A two-helix minibinder against a retron-type reverse transcriptase

The target is a retron-type reverse transcriptase from Pseudomonadota, possibly a single domain of it: MKYRLYKLGQFLRGWVGYFGISQYYRPIPELDEWLRRRIRMCYWKQWRWPRTKVRHLLALGINLKAAIQHALSSKSYWRMARTPAVQMALNNKWLKKQGLLSIKDLWCKAQGYA

The starting binder has 74 residues: NRRKLAKLEKKNKKIMKKSSKKYRKTDKKIAKVRKSSKLSKKQKRRAIRKLHRILSALMFRPFYAYVNFLLYHV

This is the structural model for those sequences.
Amino acid sequence: MKYRLYKLGQFLRGWVGYFGISQYYRPIPELDEWLRRRIRMCYWKQWRWPRTKVRHLLALGINLKAAIQHALSSKSYWRMARTPAVQMALNNKWLKKQGLLSIKDLWCKAQGYA
Amino acid sequence: NRRKLAKLEKKNKKIMKKSSKKYRKTDKKIAKVRKSSKLSKKQKRRAIRKLHRILSALMFRPFYAYVNFLLYHV
Repeated sequence: MKYRLYKLGQFLRGWVGYFGISQYYRPIPELDEWLRRRIRMCYWKQWRWPRTKVRHLLALGINLKAAIQHALSSKSYWRMARTPAVQMALNNKWLKKQGLLSIKDLWCKAQGYA
Repeated sequence: NRRKLAKLEKKNKKIMKKSSKKYRKTDKKIAKVRKSSKLSKKQKRRAIRKLHRILSALMFRPFYAYVNFLLYHV
């Protein structure tokens, strides 16, 4: 996952460099939310086994009952990524610590004074 | 798949350069619509919405193409 987040960071900076001087801000929060959900899906898929999923959810503060229920779910990775437990465990602060850049932050810097 | 990623990065830079030029032209058109004294408030809103769709298309094509490949295939 580290390599993908590194390459993503390089791309996001370049992409904002091409488009970030526009006043058309409206789609940026939606892109951030889409991207975070996509990244959560990647982690959920990377944690292949239910035991691994439970271990990570417990470490991120989810109670055992909820962790087991989510780890055994047959829902798709995309659907699981928007569940409350996965969003609470893989929250925005945690994703930032993993290296996920915020498109909103990059856009605000590009719109900056200088 | 890292080689395919590098090829996509090169292709995507070309697309982003061309799209950013069109994006800036479209931004200027939006500014002109907002300053117009000939258009009603409703006409301005409709015209700007249409131009915003063009901006979105130019922004999103290279974004989704790269991110989906990176996260799905790499």

The site is mostly helical. Its middle is a hydrophobic surface formed by target Phe11, Leu12, Trp15, Phe19, Leu31 and Trp34. On one side lies the target loop from Ile21 to Tyr24, and on the other are its basic residues Arg4, Lys7 and Arg38. The binder's first helix runs past target Tyr18 and Phe19, while its second crosses the hydrophobic middle.

Structures and binding outcomes alike are computed predictions, with no measurement behind them. Each step makes one or more swaps in the parent sequence, meaning the best binder so far, and is compared with it.

Owing to Glu9Met/Phe60Tyr/Leu70Lys, the complex is predicted to weaken. Binder Tyr60 keeps the packing against target Pro27 and Leu31 and adds a hydrogen bond to Glu30. However, binder position 9 loses its salt bridge to target Lys7, and position 70 leaves target Arg4 and Leu8. Removing an acid and adding a base beside these positive residues probably outweighs the new bond, though the three effects cannot be separated.

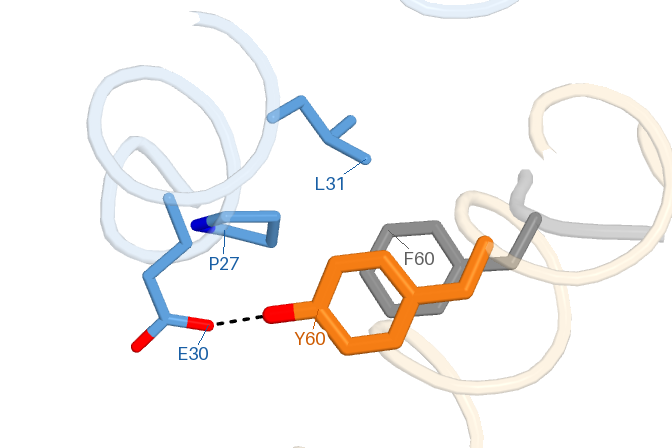
Phe60Tyr, with the old side chain in gray, the new one in orange, and target Pro27, Glu30 and Leu31 in blue. These views use one predicted model apiece and draw its polar contacts as dashes; some don't hold up in repeat predictions, and the text doesn't count them.

Predicted binding strength for Ser19Asn/Tyr72Asp is higher than for the parent sequence. Binder Asn19 rests on target Phe19 as the serine did. At binder position 72, a tyrosine with no lasting contact gives way to an aspartate that forms a salt bridge with target Arg38. Elsewhere, binder Phe60 reaches target Trp15 and binder Arg24 leaves target Ile21. The charge pair is a plausible source of the gain, but neither swap is tested alone. Both are carried forward.

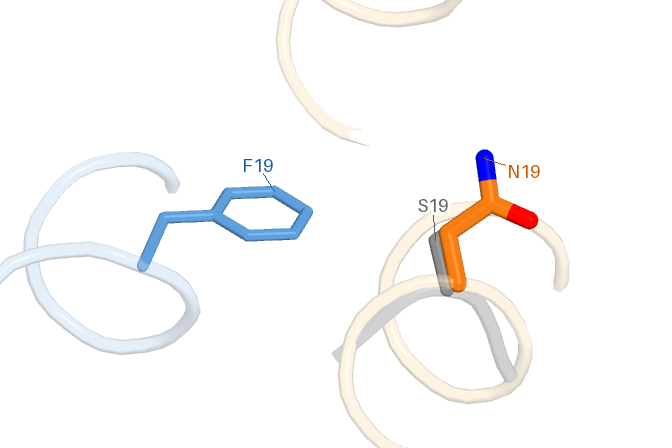
Ser19Asn beside target Phe19.

In the model, Met16Ala/Leu58Met appears to compromise binding. Binder Met16 spans target Phe11, Trp15 and Tyr18, whereas alanine reaches only Tyr18. Binder position 58 merely grazes target Phe19 with either side chain. A long, flexible methionine fits well among aromatic rings, so its removal is the likelier cause. Neither swap is kept.

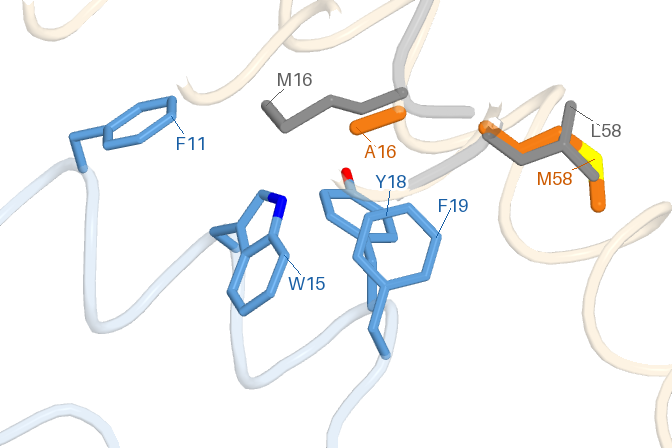
Met16Ala and Leu58Met with target Phe11, Trp15, Tyr18 and Phe19.

For Arg2Ile/Leu5Trp, the prediction is essentially unchanged binding. Binder position 2 loses its hold on target Tyr3, while the new Trp5 hydrogen-bonds to that tyrosine and stays against target Lys7. Binder Asn19 also slips off target Phe19. The changes may cancel, or each may matter little, and the parent sequence stands.

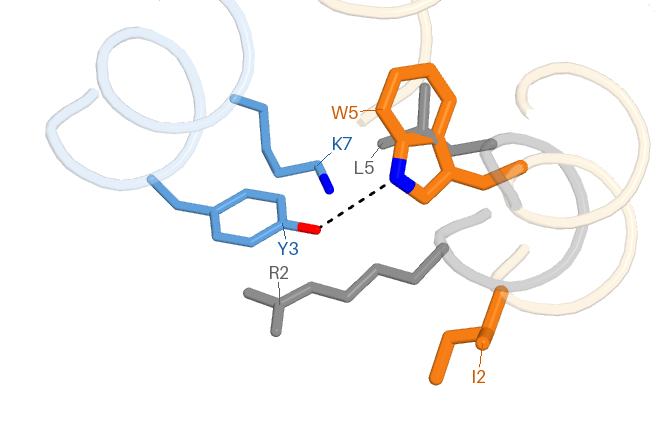
Leu5Trp and Arg2Ile with target Tyr3 and Lys7.

With Tyr23Val, the modelled complex strengthens. The binder's tyrosine lay against target Phe19 and Ser22 and hydrogen-bonded to the serine, while valine keeps only Phe19. Its neighbours gain, however: binder Ser20, Arg24 and Asp27 now pack against target Phe19, Ile21 and Ser22, respectively. The smaller side chain may let the first helix settle more closely, repaying the lost bond. Val23 joins the parent sequence.

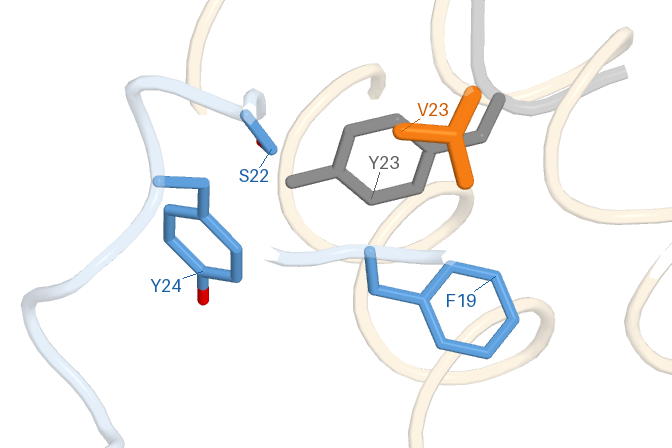
Tyr23Val with target Phe19, Ser22 and Tyr24.

Computed binding for Asn12Leu/Ser20Ala/Tyr64Phe seems level with the parent sequence. Binder position 12 gives up only a marginal contact with target Phe11. Binder Ala20 still meets target Tyr18 and Phe19, and binder Phe64 still meets target Leu31 and Trp34. With this packing preserved, the two deleted hydroxyl groups appear to contribute little. The swaps are set aside.

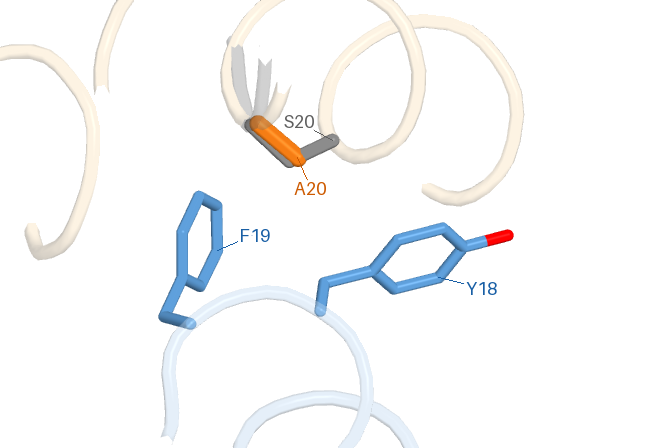
Ser20Ala with target Tyr18 and Phe19.

By the calculation, Val67Ala appears neutral. The binder's valine touches target Leu8, Phe11 and Trp34, and alanine retains only Trp34. The lost contacts seem to be worth little, a reminder that touching several hydrophobic residues does not make a side chain essential. Valine stays.

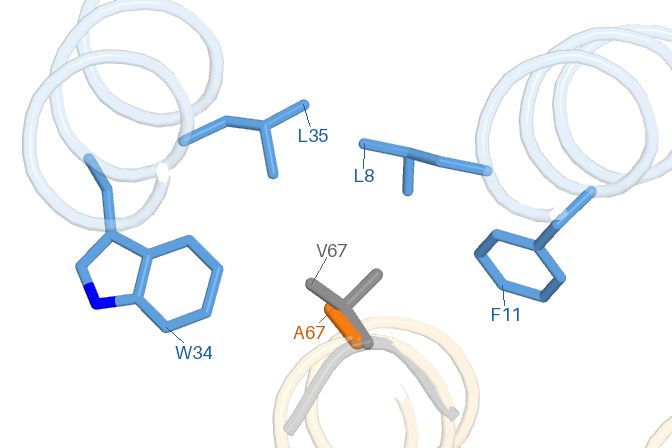
Val67Ala with target Leu8, Phe11, Trp34 and Leu35.

The next step, Tyr64Phe/Asn68His, is predicted to do little to binding. Either ring at binder position 64 covers target Leu31 and Trp34. Binder His68 remains on target Trp34 but lacks the asparagine's hydrogen bond to target Arg38, and binder Phe63 loses contact with that tryptophan. These losses appear tolerable, and the parent sequence is retained.

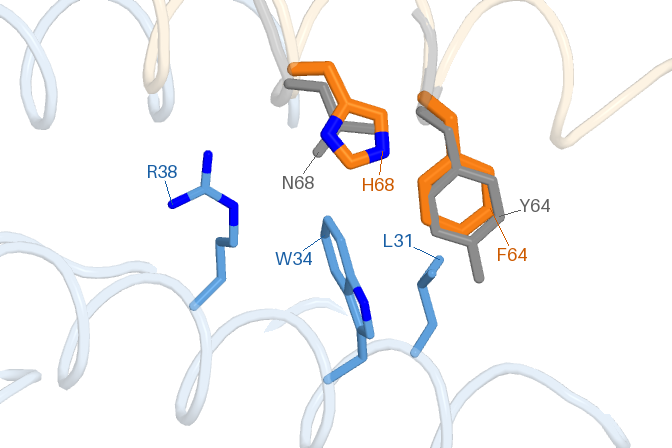
Tyr64Phe and Asn68His with target Leu31, Trp34 and Arg38.

Owing to Phe63Glu, the complex is predicted to weaken greatly. Binder Phe63 sits among target Phe11, Leu12, Trp15, Leu31, Trp34 and Ile103. Glutamate hydrogen-bonds to target Trp15 but no longer reaches Leu12, Trp34 or Ile103, and binder Met59 trades target Trp107 for loop contacts. One hydrogen bond probably cannot pay for both the lost packing and the stripping of water from a carboxylate. The swap is rejected.

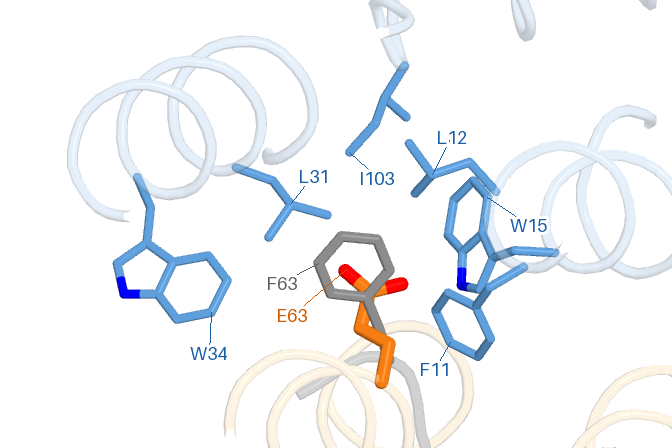
Phe63Glu among target Phe11, Leu12, Trp15, Leu31, Trp34 and Ile103.

Expected binding strength for Glu9Tyr/Met16Ile/Phe63Ile is lower than for the parent sequence. Binder Ile16 keeps the methionine's partners, while binder Tyr9 exchanges the salt bridge to target Lys7 for packing against Gln10 and Phe11. Binder Ile63, like the glutamate, misses target Leu12, Trp34 and Ile103. This suggests that the pocket needs a ring's reach as well as hydrophobicity, although the lost salt bridge may share the blame.

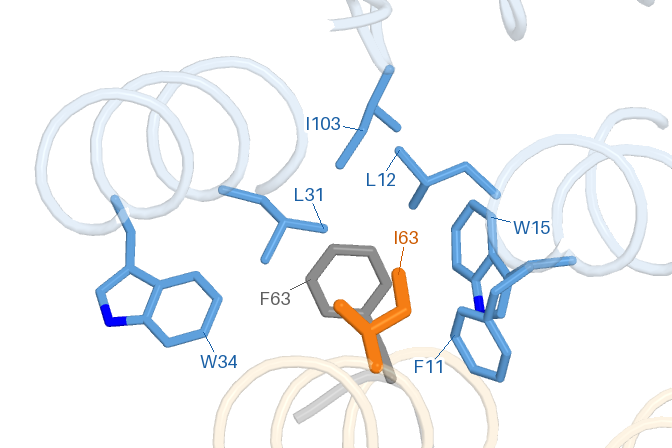
Phe63Ile among target Phe11, Leu12, Trp15, Leu31, Trp34 and Ile103.

In the model, His52Leu appears to be neutral. Both side chains lie against target Tyr24, so this contact seems to need moderate bulk more than any chemistry peculiar to histidine. The binder keeps His52.

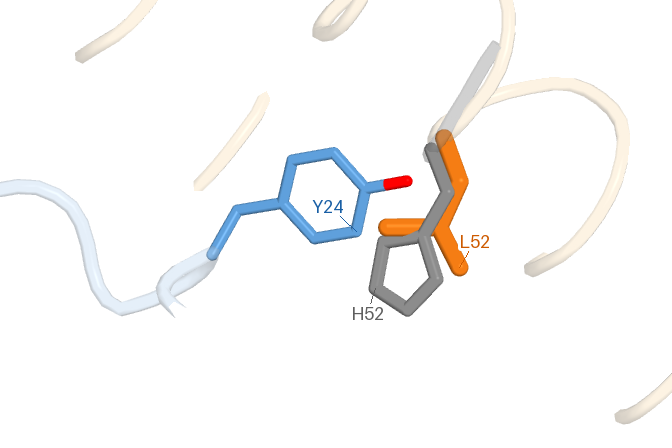
His52Leu beside target Tyr24.

For Asp27Ser/Phe60Pro/Tyr64Trp, the prediction is sharply reduced binding. Binder Ser27 still hydrogen-bonds to target Ser22, though with less packing, and binder Trp64 keeps target Leu31 and Trp34. Proline at binder position 60 loses all the phenylalanine's contacts, with target Trp15, Pro27 and Leu31. Lacking an amide hydrogen, it may also distort the helix, and binder Ser56, one turn away, does lose its hydrogen bond to target Tyr24. The proline is the main suspect, but it is not tested alone.

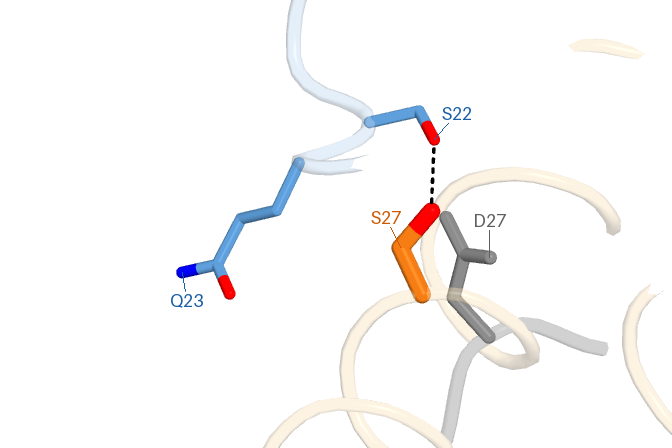
Asp27Ser with target Ser22 and Gln23.

With Asn68His alone, the modelled complex holds about as well as before. Histidine again stays on target Trp34 and forgoes the hydrogen bond to target Arg38. That bond appears dispensable, perhaps because binder Asp72 already pairs with the same arginine. The parent sequence is unchanged.

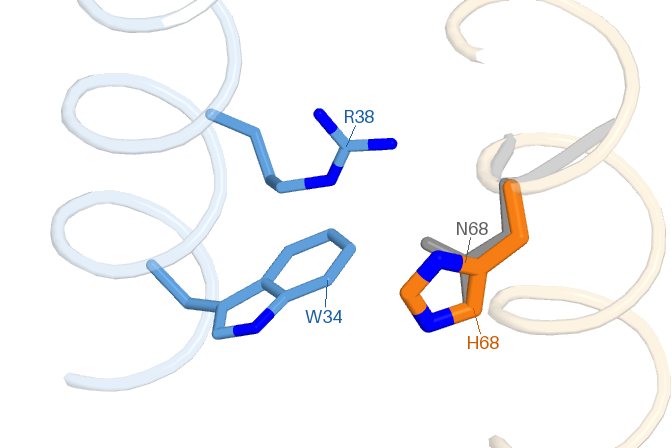
Asn68His with target Trp34 and Arg38.

Predicted binding for Asp27Ser/Val67Lys falls below that of the parent sequence. Binder Ser27 bonds to the backbone of target Ser22 but loses the aspartate's packing. Binder Lys67 keeps only target Trp34 and brings a positive charge close to target Arg38, while binder Asn68 loses both of those residues. Since alanine shed the same packing at position 67 without apparent cost, charge repulsion or crowding is a better explanation there, and Ser27 may add to the loss.

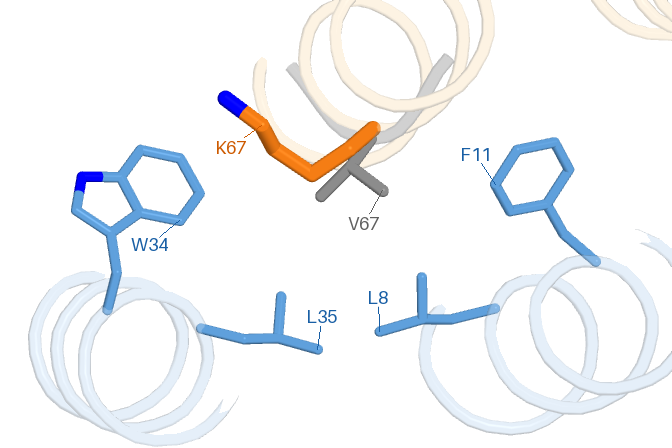
Val67Lys with target Leu8, Phe11, Trp34 and Leu35.

By the calculation, Arg2Lys/Lys13Glu leaves binding about where it was. Binder Lys2 meets target Tyr3 as the arginine did, and binder Glu13 adds a hydrogen bond to the existing contact with target Tyr18. Such a bond may gain little when water can satisfy both partners. Neither swap is adopted.

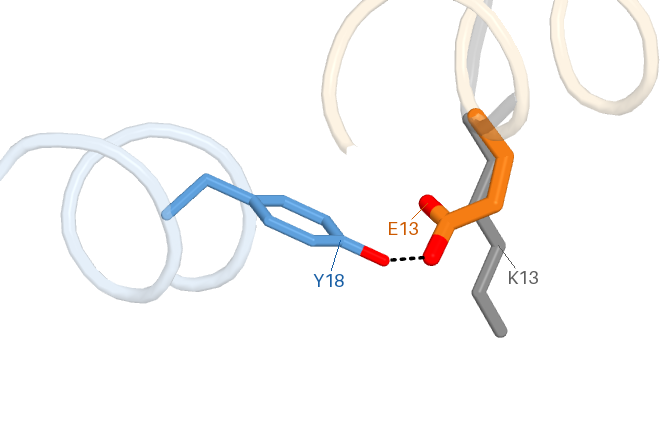
Lys13Glu beside target Tyr18.

The step Asp27His/Leu55Phe is predicted to reduce binding. Binder His27 abandons the hydrogen bond and packing with target Ser22 and touches Gln23 instead, while binder Phe55 stays on target Tyr24. Losing the anchor to the loop is a reasonable explanation, although the larger ring at position 55 could also fit less well.

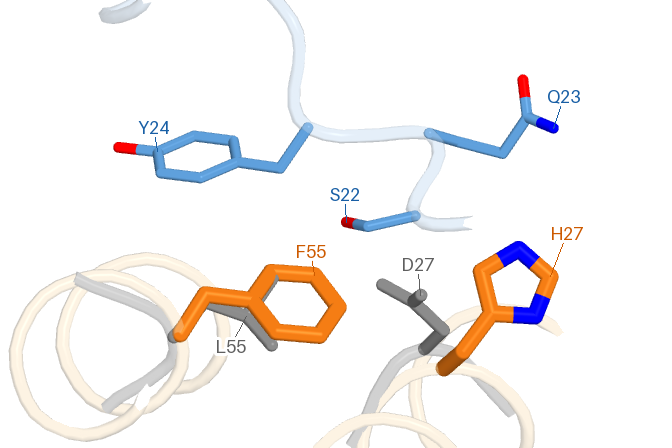
Asp27His and Leu55Phe with target Ser22, Gln23 and Tyr24.

Owing to Arg2Glu/Leu58Met/Leu70Phe, the complex is predicted to strengthen. Binder Glu2 lets go of target Tyr3, binder Met58 only brushes target Phe19, and binder Phe70 meets target Arg4, Lys7 and Leu8, as leucine did. Binder Met59 and Phe60 gain contacts with the target loop, while binder Met16, Ser56 and Met59 each lose an interaction. The contacts do not clearly explain the gain. An aromatic face may suit the two cationic side chains, and the acid may ease repulsion from the basic target. All three swaps are kept.

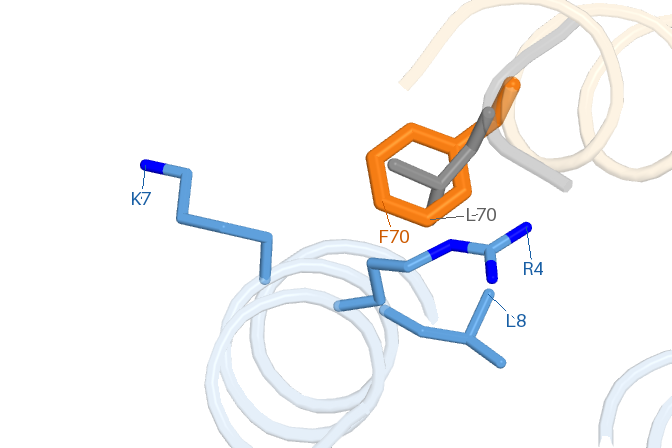
Leu70Phe with target Arg4, Lys7 and Leu8.

The best design overall carries Arg2Glu/Ser19Asn/Tyr23Val/Leu58Met/Leu70Phe/Tyr72Asp. Its interface is modelled with confidence, and it is predicted to bind far better than the starting binder.

Its sequence is: NERKLAKLEKKNKKIMKKNSKKVRKTDKKIAKVRKSSKLSKKQKRRAIRKLHRILSAMMFRPFYAYVNFFLDHV

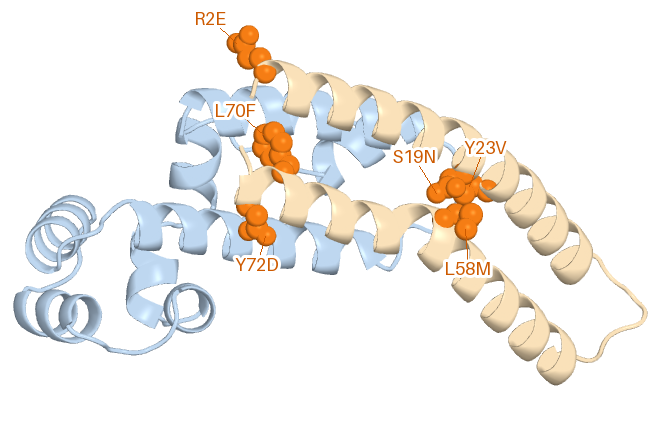
The whole final complex, with the target in pale blue, the binder in pale orange, and side chains that differ from the start as orange spheres.

Against this target, the predictions favor a binder that fills the hydrophobic middle with large nonpolar side chains. The clearest case is phenylalanine at binder position 63, with Phe60 and a sizeable residue such as Met16 supported only by combined swaps. At binder position 23, compact valine is preferred to tyrosine. Around the target's basic residues, the favored design has acids at positions 9 and 72 and phenylalanine at 70, and it holds the target loop through Asp27, though none of these is tested in isolation.

Binder positions 52, 64, 67 and 68 tolerate modest uncharged replacements, and an extra hydrogen bond is no assurance of stronger predicted binding. The changes to avoid appear to be a charged or smaller residue at binder position 63, proline at 60, truncation at 16, and lysine at 67 or 70, where it faces the target's own positive charges.